An exposed strand presents a binder with a mixed chemical problem: its backbone offers hydrogen bonds that demand precise geometry, while the side chains around it may be greasy or charged. The site considered here combined such a strand with a cysteine-rich loop and helices bearing both acidic and basic residues. It belonged to a transcriptional regulator HTH-type FeoC domain-containing protein from the PVC group, and the binder was an 81-residue minibinder. All structures and binding outcomes below were computed predictions, with no experimental measurement behind them.

Target sequence: MISQIKKLLRERGPLSLRDLSLHFAMDPDALEPVLKLLVDKQQATVTLVGCSSKGCDGCSCTSLADMMVYKLAA

Starting binder sequence: SSLRFAKELREFLKENGYLDQVSEISVRGEIVDVQLKPDYSKSILMTIAKFLNKYGVEAATILFVKDKDGNEVPVIRIPLN

In silico complex, binder last:
């Protein structure tokens, strides 16, 4: 799982928790601990983003999964 | 204006019932850090995101640090330009 997440982030750049949830067909709550391991190991970073910065036509900004964006650490 | 931003953020969190989940709000130059308590709820992150949106801040970094008791807690680091 961890290697698959790293590969996806390497290929696609920054992805939200929602994007990762949809890609792996996993509940965001199940993915968070795995993503946290990457962050703890300094292999990924996480940002909290505002809803308006994304142009969310289908996003009501009611889910934290849309607001947490992960990318590989430089 | 970082001091004003921090003051307004504190009031916003208080108005929304989240100030009891905040350990510290600190200002360093143009950076505002919000350290949360270990028992914080995820909903405070959504509330912080709404405040960022209202004030035109595009993103904040979530850092994980240890508090004085050794508990891992998030710090929301907000850059102001």
């Amino acid at each position: 799982m961890i290697s698959q997440i790293k590969k996806l982030l390497r290929e696609r750049g920054p992805l939200s928790l929602r994007d990762l949830s949809l890609h792996f067909a996993m509940d965001p709550d199940a993915l968070e601990p795995v993503l946290k391991l990457l962050v703890d190991k300094q292999q990924a970073t996480v940002t909290l983003v505002g809803c308006s910065s994304k142009g969310c036509d289908g996003c009501s900004c009611t889910s934290l999964a849309d607001m947490m964006v992960y990318k590989l650490a430089a | 204006s970082s001091l004003r931003f921090a003051k307004e953020l504190r009031e916003f969190l208080k108005e929304n019932g989240y100030l009891d989940q905040v350990s510290e709000i600190s200002v360093r130059g143009e950076i505002v850090d919000v350290q949360l308590k270990p028992d914080y709820s995820k909903s405070i992150l959504m509330t912080i995101a709404k405040f960022l949106n209202k004030y035109g801040v595009e993103a904040a970094t979530i850092l994980f640090v240890k508090d004085k008791d050794g508990n891992e807690v998030p710090v929301i680091r907000i850059p102001l330009n």

In the starting model, binder Glu58, Ala60 and Ile62 paired backbone to backbone with target Gly50, Leu48 and Val46. The binder's second helix lay against target Leu48, Leu64 and Met67, and binder Lys42 and Glu72 supplied salt bridges. Each mutant was compared with the template, meaning the best design up to that point.

## Mutant 1: positions 60 and 72

Once p.Ala60Arg + p.Glu72Leu was made, the binder was predicted to grip the target far more loosely than the template did. Binder Ala60, in the third strand, had hydrogen-bonded to the backbone of target Leu48, while Glu72, in the fourth, had formed a salt bridge with target Lys36. The mutant could not be placed reliably on the target. Crowding at the paired strands and loss of the charge pair were both plausible causes, but their effects could not be separated.

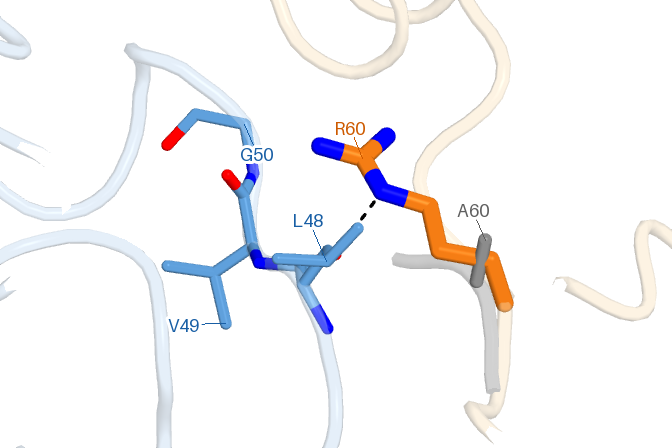
Close-up of p.Ala60Arg, with the old side chain gray, the new one orange, and target Leu48, Val49 and Gly50 blue. Only one of the repeated predictions is pictured each time, with dashes for its possible hydrogen bonds; the discussion ignores those that don't recur across predictions.

## Mutant 2: position 61

Basically, p.Thr61Leu pushed predicted binding sharply downward. Binder Thr61, in the third strand, had only grazed target Val46 and Thr47, yet the leucine mutant yielded no trustworthy arrangement of the complex. Such faint contacts did not explain so large a loss.

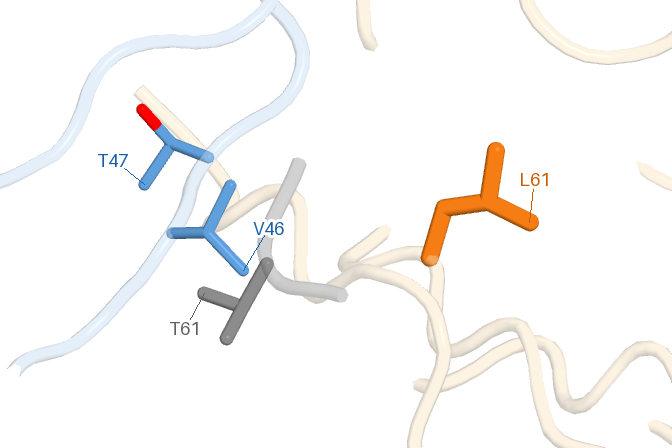
The p.Thr61Leu mutant laid onto the template's pose, beside target Val46 and Thr47.

## Mutant 3: positions 62 and 72

Summary for p.Ile62Val + p.Glu72Gln: a predicted setback. Binder Ile62, in the third strand, had rested against target Val46 and Leu48. Valine, one carbon smaller, kept the packing and backbone bond with Val46 but no longer reached Leu48. Neutral binder Gln72 gave up the salt bridge to target Lys36 and only brushed Asp40. Either loss might have outweighed a new contact between binder Ala59 and target Val49.

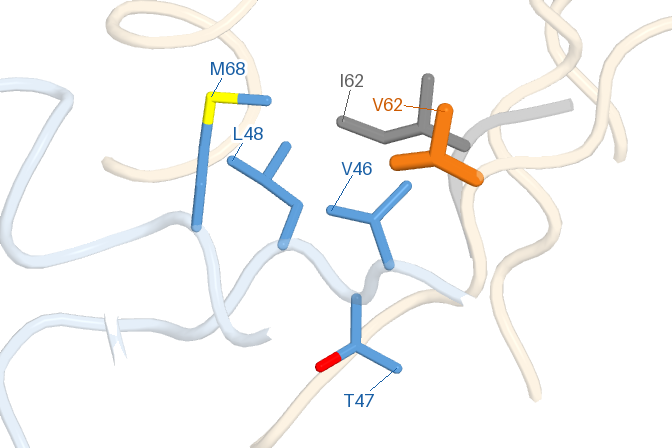
The p.Ile62Val substitution with target Val46, Thr47, Leu48 and Met68.

## Mutant 4: positions 42 and 72

Let's talk about p.Lys42Arg + p.Glu72Lys. It hurt predicted binding. Binder Lys42, in the second helix, had bridged target Asp29 and Glu32; arginine kept Glu32 and the packing against target Leu64 but lost Asp29. The charge reversal at binder position 72 gained a salt bridge with target Asp40 while placing a positive charge beside target Lys36. The lost bridge, the new repulsion or both could have been responsible.

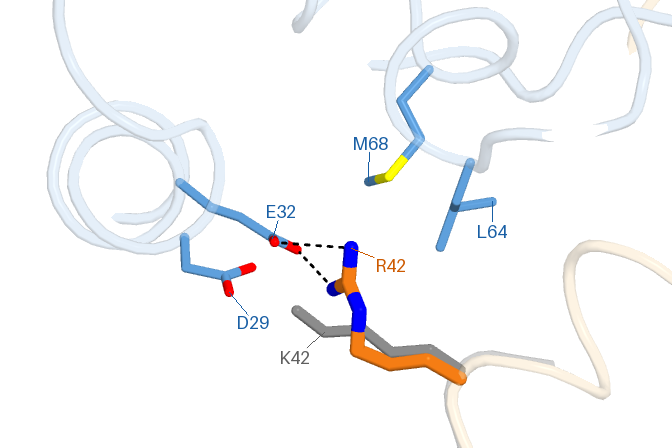
The p.Lys42Arg substitution with target Asp29, Glu32, Leu64 and Met68.

## Mutant 5: position 42

With p.Lys42Tyr in place, the modelled grip was much looser than the template's. The tyrosine lay against target Glu32, Lys36, Met68 and Tyr70 and hydrogen-bonded to Tyr70. However, the lysine's salt bridges and its contact with target Leu64 disappeared, and binder Met46 parted from target Met67. Aromatic packing apparently could not replace a flexible, positively charged side chain at this acidic patch.

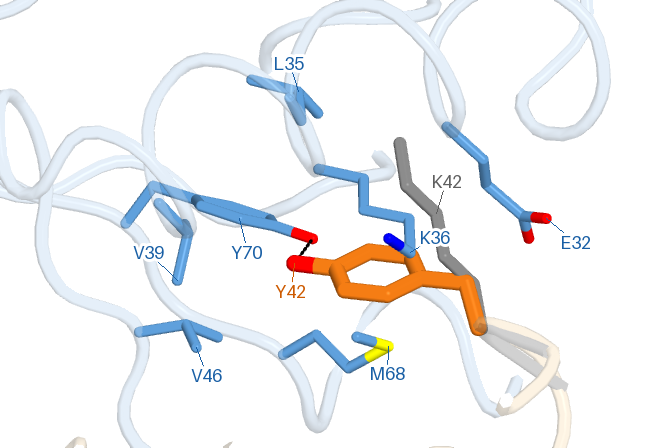
Close-up of p.Lys42Tyr, with the old binder laid onto the new pose and target residues including Glu32, Lys36, Met68 and Tyr70.

## Mutant 6: position 53

In essence, p.Asn53Gly moved predicted binding upward. Binder Asn53, in the second helix, had hydrogen-bonded to target Ser52, whereas glycine merely skimmed target Gly50 and Cys51. New contacts appeared nearby: binder Met46 met target Cys61, binder Leu52 met target Gly50, and binder Ala49 formed a backbone hydrogen bond with target Cys51.

Glycine usually costs a helix some stability, but removing the side chain here probably let the target's loop settle closer. This mutant became the template.

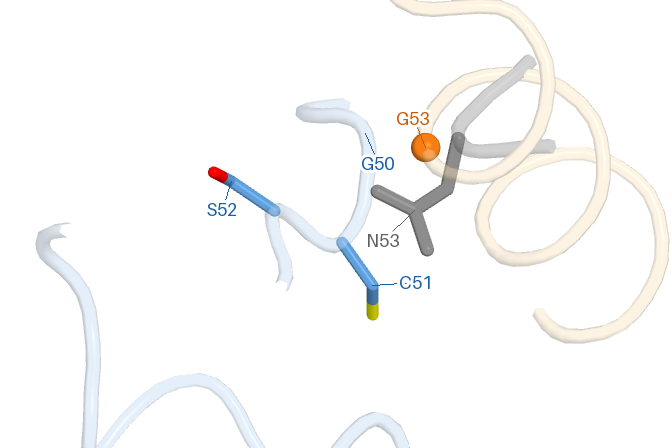
The p.Asn53Gly substitution with target Gly50, Cys51 and Ser52.

## Mutant 7: position 62

The verdict on p.Ile62Phe: a large predicted setback. Binder Phe62 retained the backbone bond and packing with target Val46 but lost target Leu48, and binder Leu52 came away from target Gly50. Since both smaller valine and larger phenylalanine had missed Leu48, the position seemed to call for isoleucine's particular shape as well as its hydrophobicity.

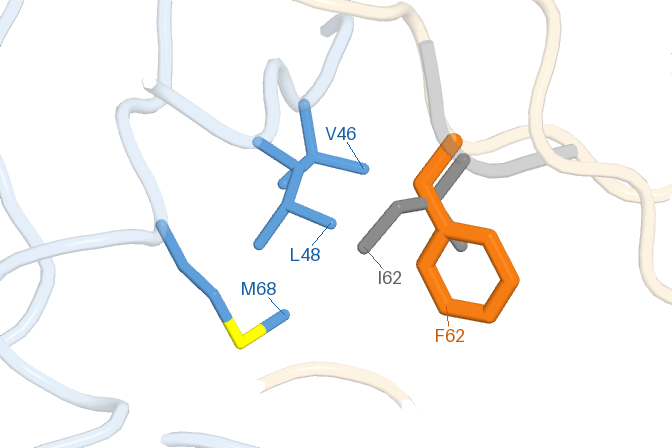
The p.Ile62Phe substitution with target Val46, Leu48 and Met68.

## Mutant 8: positions 45 and 48

Consider p.Leu45Pro + p.Ile48Ser. It badly hurt computed binding. From the second helix, binder Leu45 had contacted target Leu64, and binder Ile48 had contacted target Leu48. No dependable complex emerged for the mutant. Proline tends to disrupt helices and serine offers little nonpolar surface, so either substitution could have undermined this hydrophobic face.

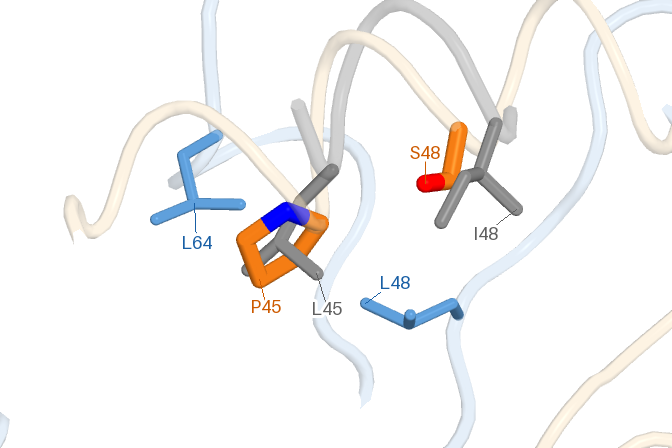
The substitutions p.Leu45Pro + p.Ile48Ser with target Leu48 and Leu64.

## Mutant 9: positions 45 and 60

Once p.Leu45Val + p.Ala60Tyr was introduced, the binder was expected to hold the target far more weakly than the template. Its placement was too uncertain to tell what became of the helix contact with target Leu64 or the backbone bond with target Leu48. Valine is shorter than leucine and less suited to helices. Tyrosine, like arginine earlier, might have been too bulky for binder position 60, although neither was tested alone.

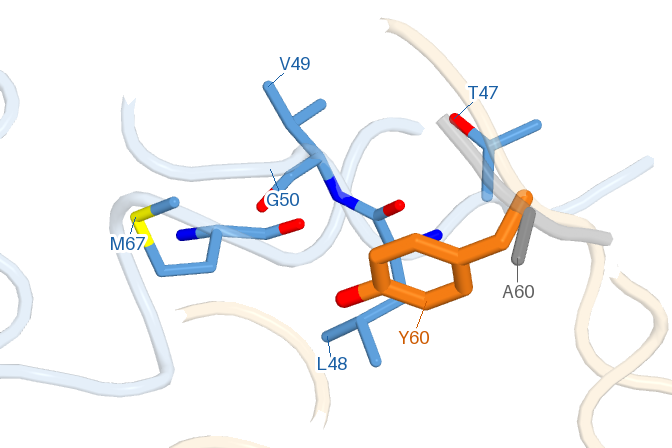
Close-up of p.Ala60Tyr, with the mutant laid onto the template's pose beside target Thr47, Leu48, Val49, Gly50 and Met67.

## Mutant 10: position 57

Basically, p.Val57Ile left predicted binding about where it was. Both side chains at this binder loop position made only glancing contact with target Gly50, so the extra carbon presumably found little to bury itself against. The template kept valine.

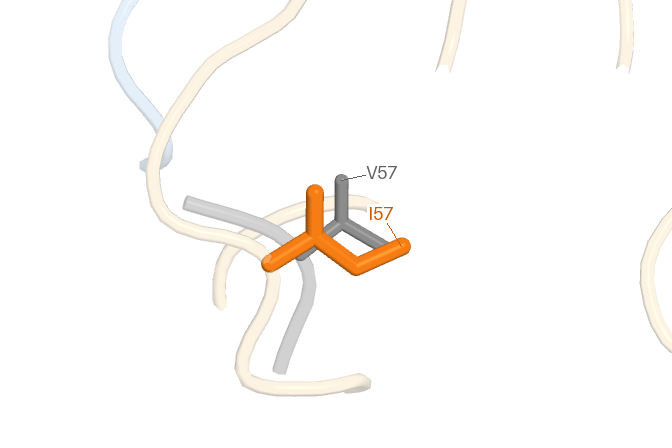
Close-up of p.Val57Ile, with no target residue near enough to be drawn.

## Mutant 11: positions 28 and 49

Summary for p.Arg28Lys + p.Ala49Asn: a setback in modelled binding. Binder position 28, in the first strand, made no consistent target contact with either side chain. In the second helix, Asn49 kept alanine's contact with target Leu48, reached target Met67 and hydrogen-bonded to the backbone of target Val49, but lost the backbone bond to target Cys51.

Elsewhere, binder Lys42, Met46 and Ile48 lost target Asp29, Cys61 and Leu48, respectively. This suggested that the larger asparagine had shifted the helix, though an effect of Lys28 could not be excluded.

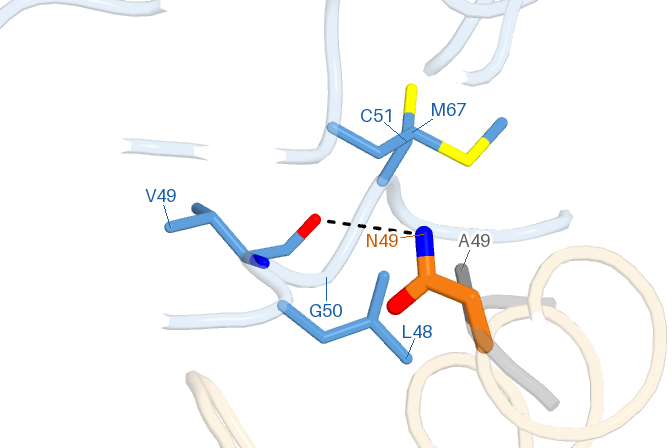
The p.Ala49Asn substitution with target Leu48, Val49, Gly50, Cys51 and Met67.

## Mutant 12: positions 49 and 72

Let's turn to p.Ala49Ser + p.Glu72Asp. It helped predicted binding. Binder Ser49 preserved alanine's packing against target Leu48 and its backbone bond with target Cys51, and added hydrogen bonds to the target backbone at Val49 and Cys51. Binder Asp72, like glutamate, paired with target Lys36 while remaining near the like-charged target Asp40.

Serine, unlike asparagine, was perhaps small enough to add polar contacts without displacing its neighbours, but neither substitution was tested alone. Both were carried into the new template alongside Gly53.

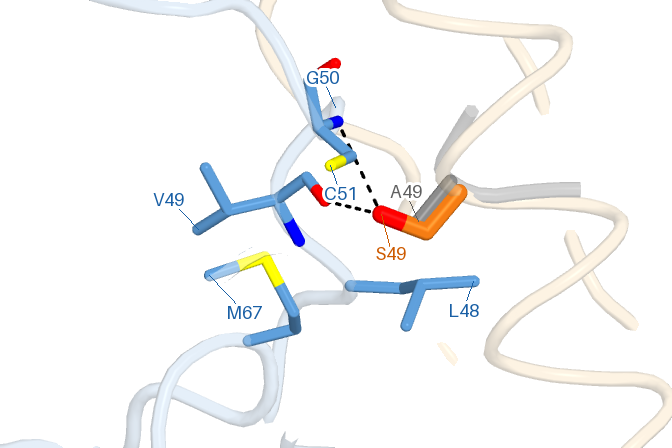
The p.Ala49Ser substitution with target Leu48, Val49, Gly50, Cys51 and Met67.

## Mutant 13: position 50

After p.Lys50Arg, the binder was predicted to grip about as tightly as the template. Binder Lys50, in the second helix, had leaned on target Cys51, which arginine scarcely reached. That packing apparently contributed little, and the substitution was not retained.

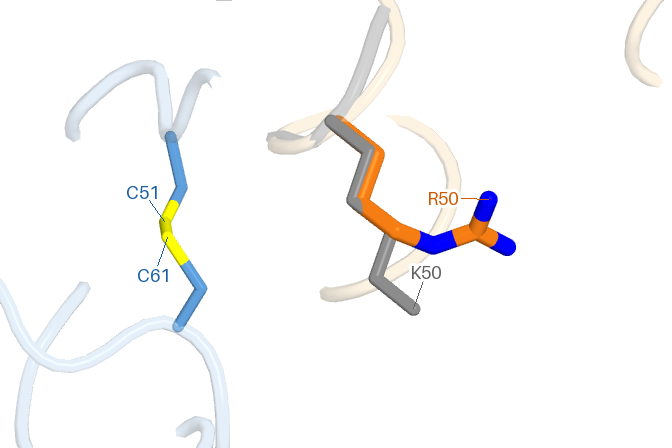
The p.Lys50Arg substitution with target Cys51 and Cys61.

## Mutant 14: position 61

In effect, p.Thr61Arg pushed computed binding neither up nor down. Arginine exchanged threonine's faint contacts with target Val46 and Thr47 for packing against target Thr45, and the template stayed unchanged. Tolerance of so long a side chain argued against size alone as the reason for leucine's result, although leucine had been tried on an earlier template.

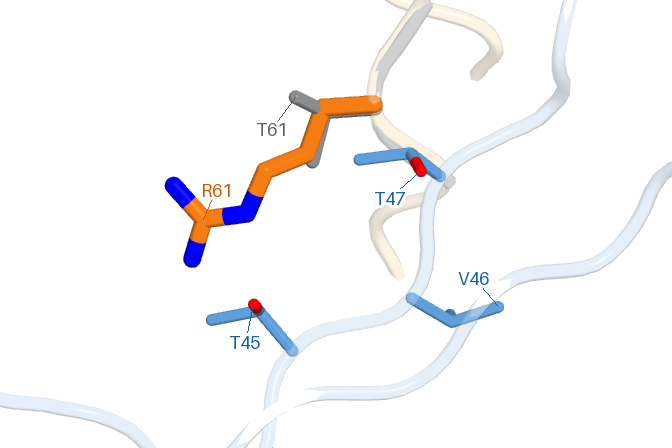
The p.Thr61Arg substitution with target Thr45, Val46 and Thr47.

## Mutant 15: position 58

The verdict on p.Glu58Pro: a neutral change in predicted binding. This binder loop residue kept its backbone hydrogen bond with target Gly50. Proline has no amide hydrogen to donate, so the bond presumably used the binder's carbonyl oxygen, which both residues possess. The template retained glutamate.

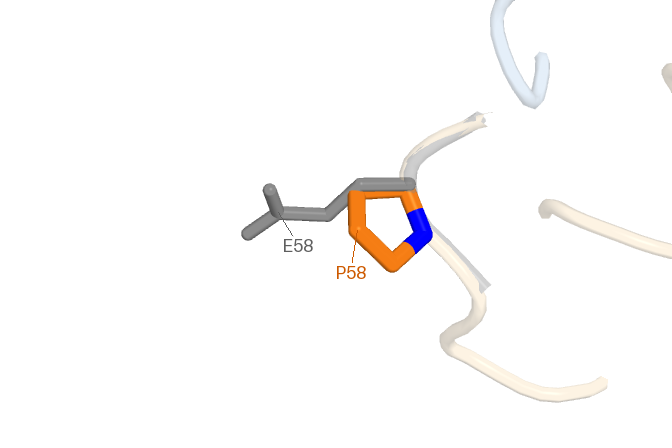
Close-up of p.Glu58Pro, with no target residue within drawing distance.

## Mutant 16: position 21

Let's talk about p.Gln21Asn. It left predicted binding essentially unchanged. Neither amide in this binder loop made lasting contact with the target. Binder Lys42 lost its packing against target Leu64 at no evident cost, and the substitution was not carried forward.

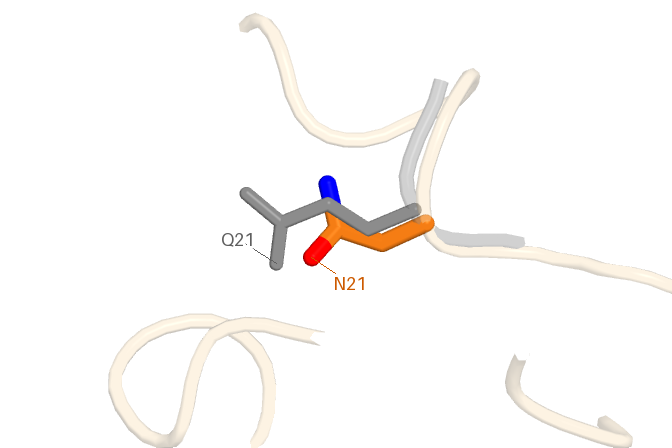
Close-up of p.Gln21Asn, with no target residue close enough to appear.

## The resulting design

The best design overall was mutant 12, which carried p.Ala49Ser + p.Asn53Gly + p.Glu72Asp relative to the start. It was predicted to bind far better than the starting binder, and its interface was modelled with confidence.

Final binder sequence: SSLRFAKELREFLKENGYLDQVSEISVRGEIVDVQLKPDYSKSILMTISKFLGKYGVEAATILFVKDKDGNDVPVIRIPLN

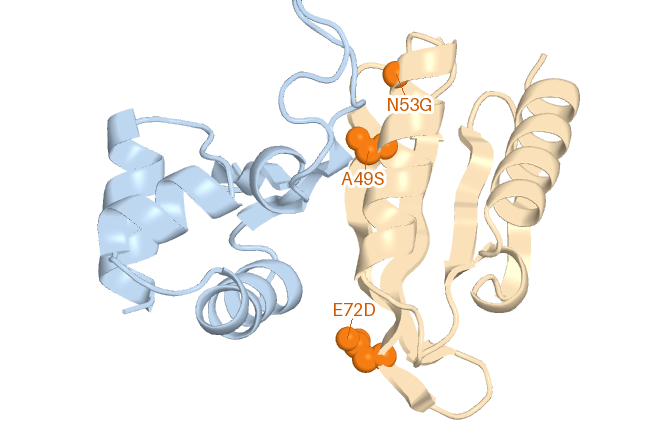
The whole final complex, with the target pale blue, the binder pale orange and the side chains that differ from the start as orange spheres.

## What the target wanted

The predictions favored backbone pairing of binder positions 58, 60 and 62 with target Gly50, Leu48 and Val46. Binder position 58 accepted glutamate or proline, position 60 fared best as a small alanine, and position 62 as an isoleucine spanning target Val46 and Leu48. Binder Phe64, which was never varied, lay against target Lys36 and Val39.

Along the binder's second helix, the favored design kept hydrophobic Leu45 against target Leu64, Met46 against target Cys61 and Met67, and Ile48 against target Leu48. Facing the target's loop, it used small residues: a hydrogen-bonding serine at 49 and glycine at 53. Its charges complemented the target's, with binder Lys42 meeting Asp29 and Glu32 and an acidic residue at binder position 72 meeting Lys36.

The predictions disfavored tyrosine at binder position 42, leucine at 61 and phenylalanine at 62. Less certainly, because these substitutions came in pairs, they also disfavored arginine at 42, asparagine at 49, bulk at 60, valine at 62, loss of the negative charge at 72, and any erosion of the helix's hydrophobic face at 45 and 48.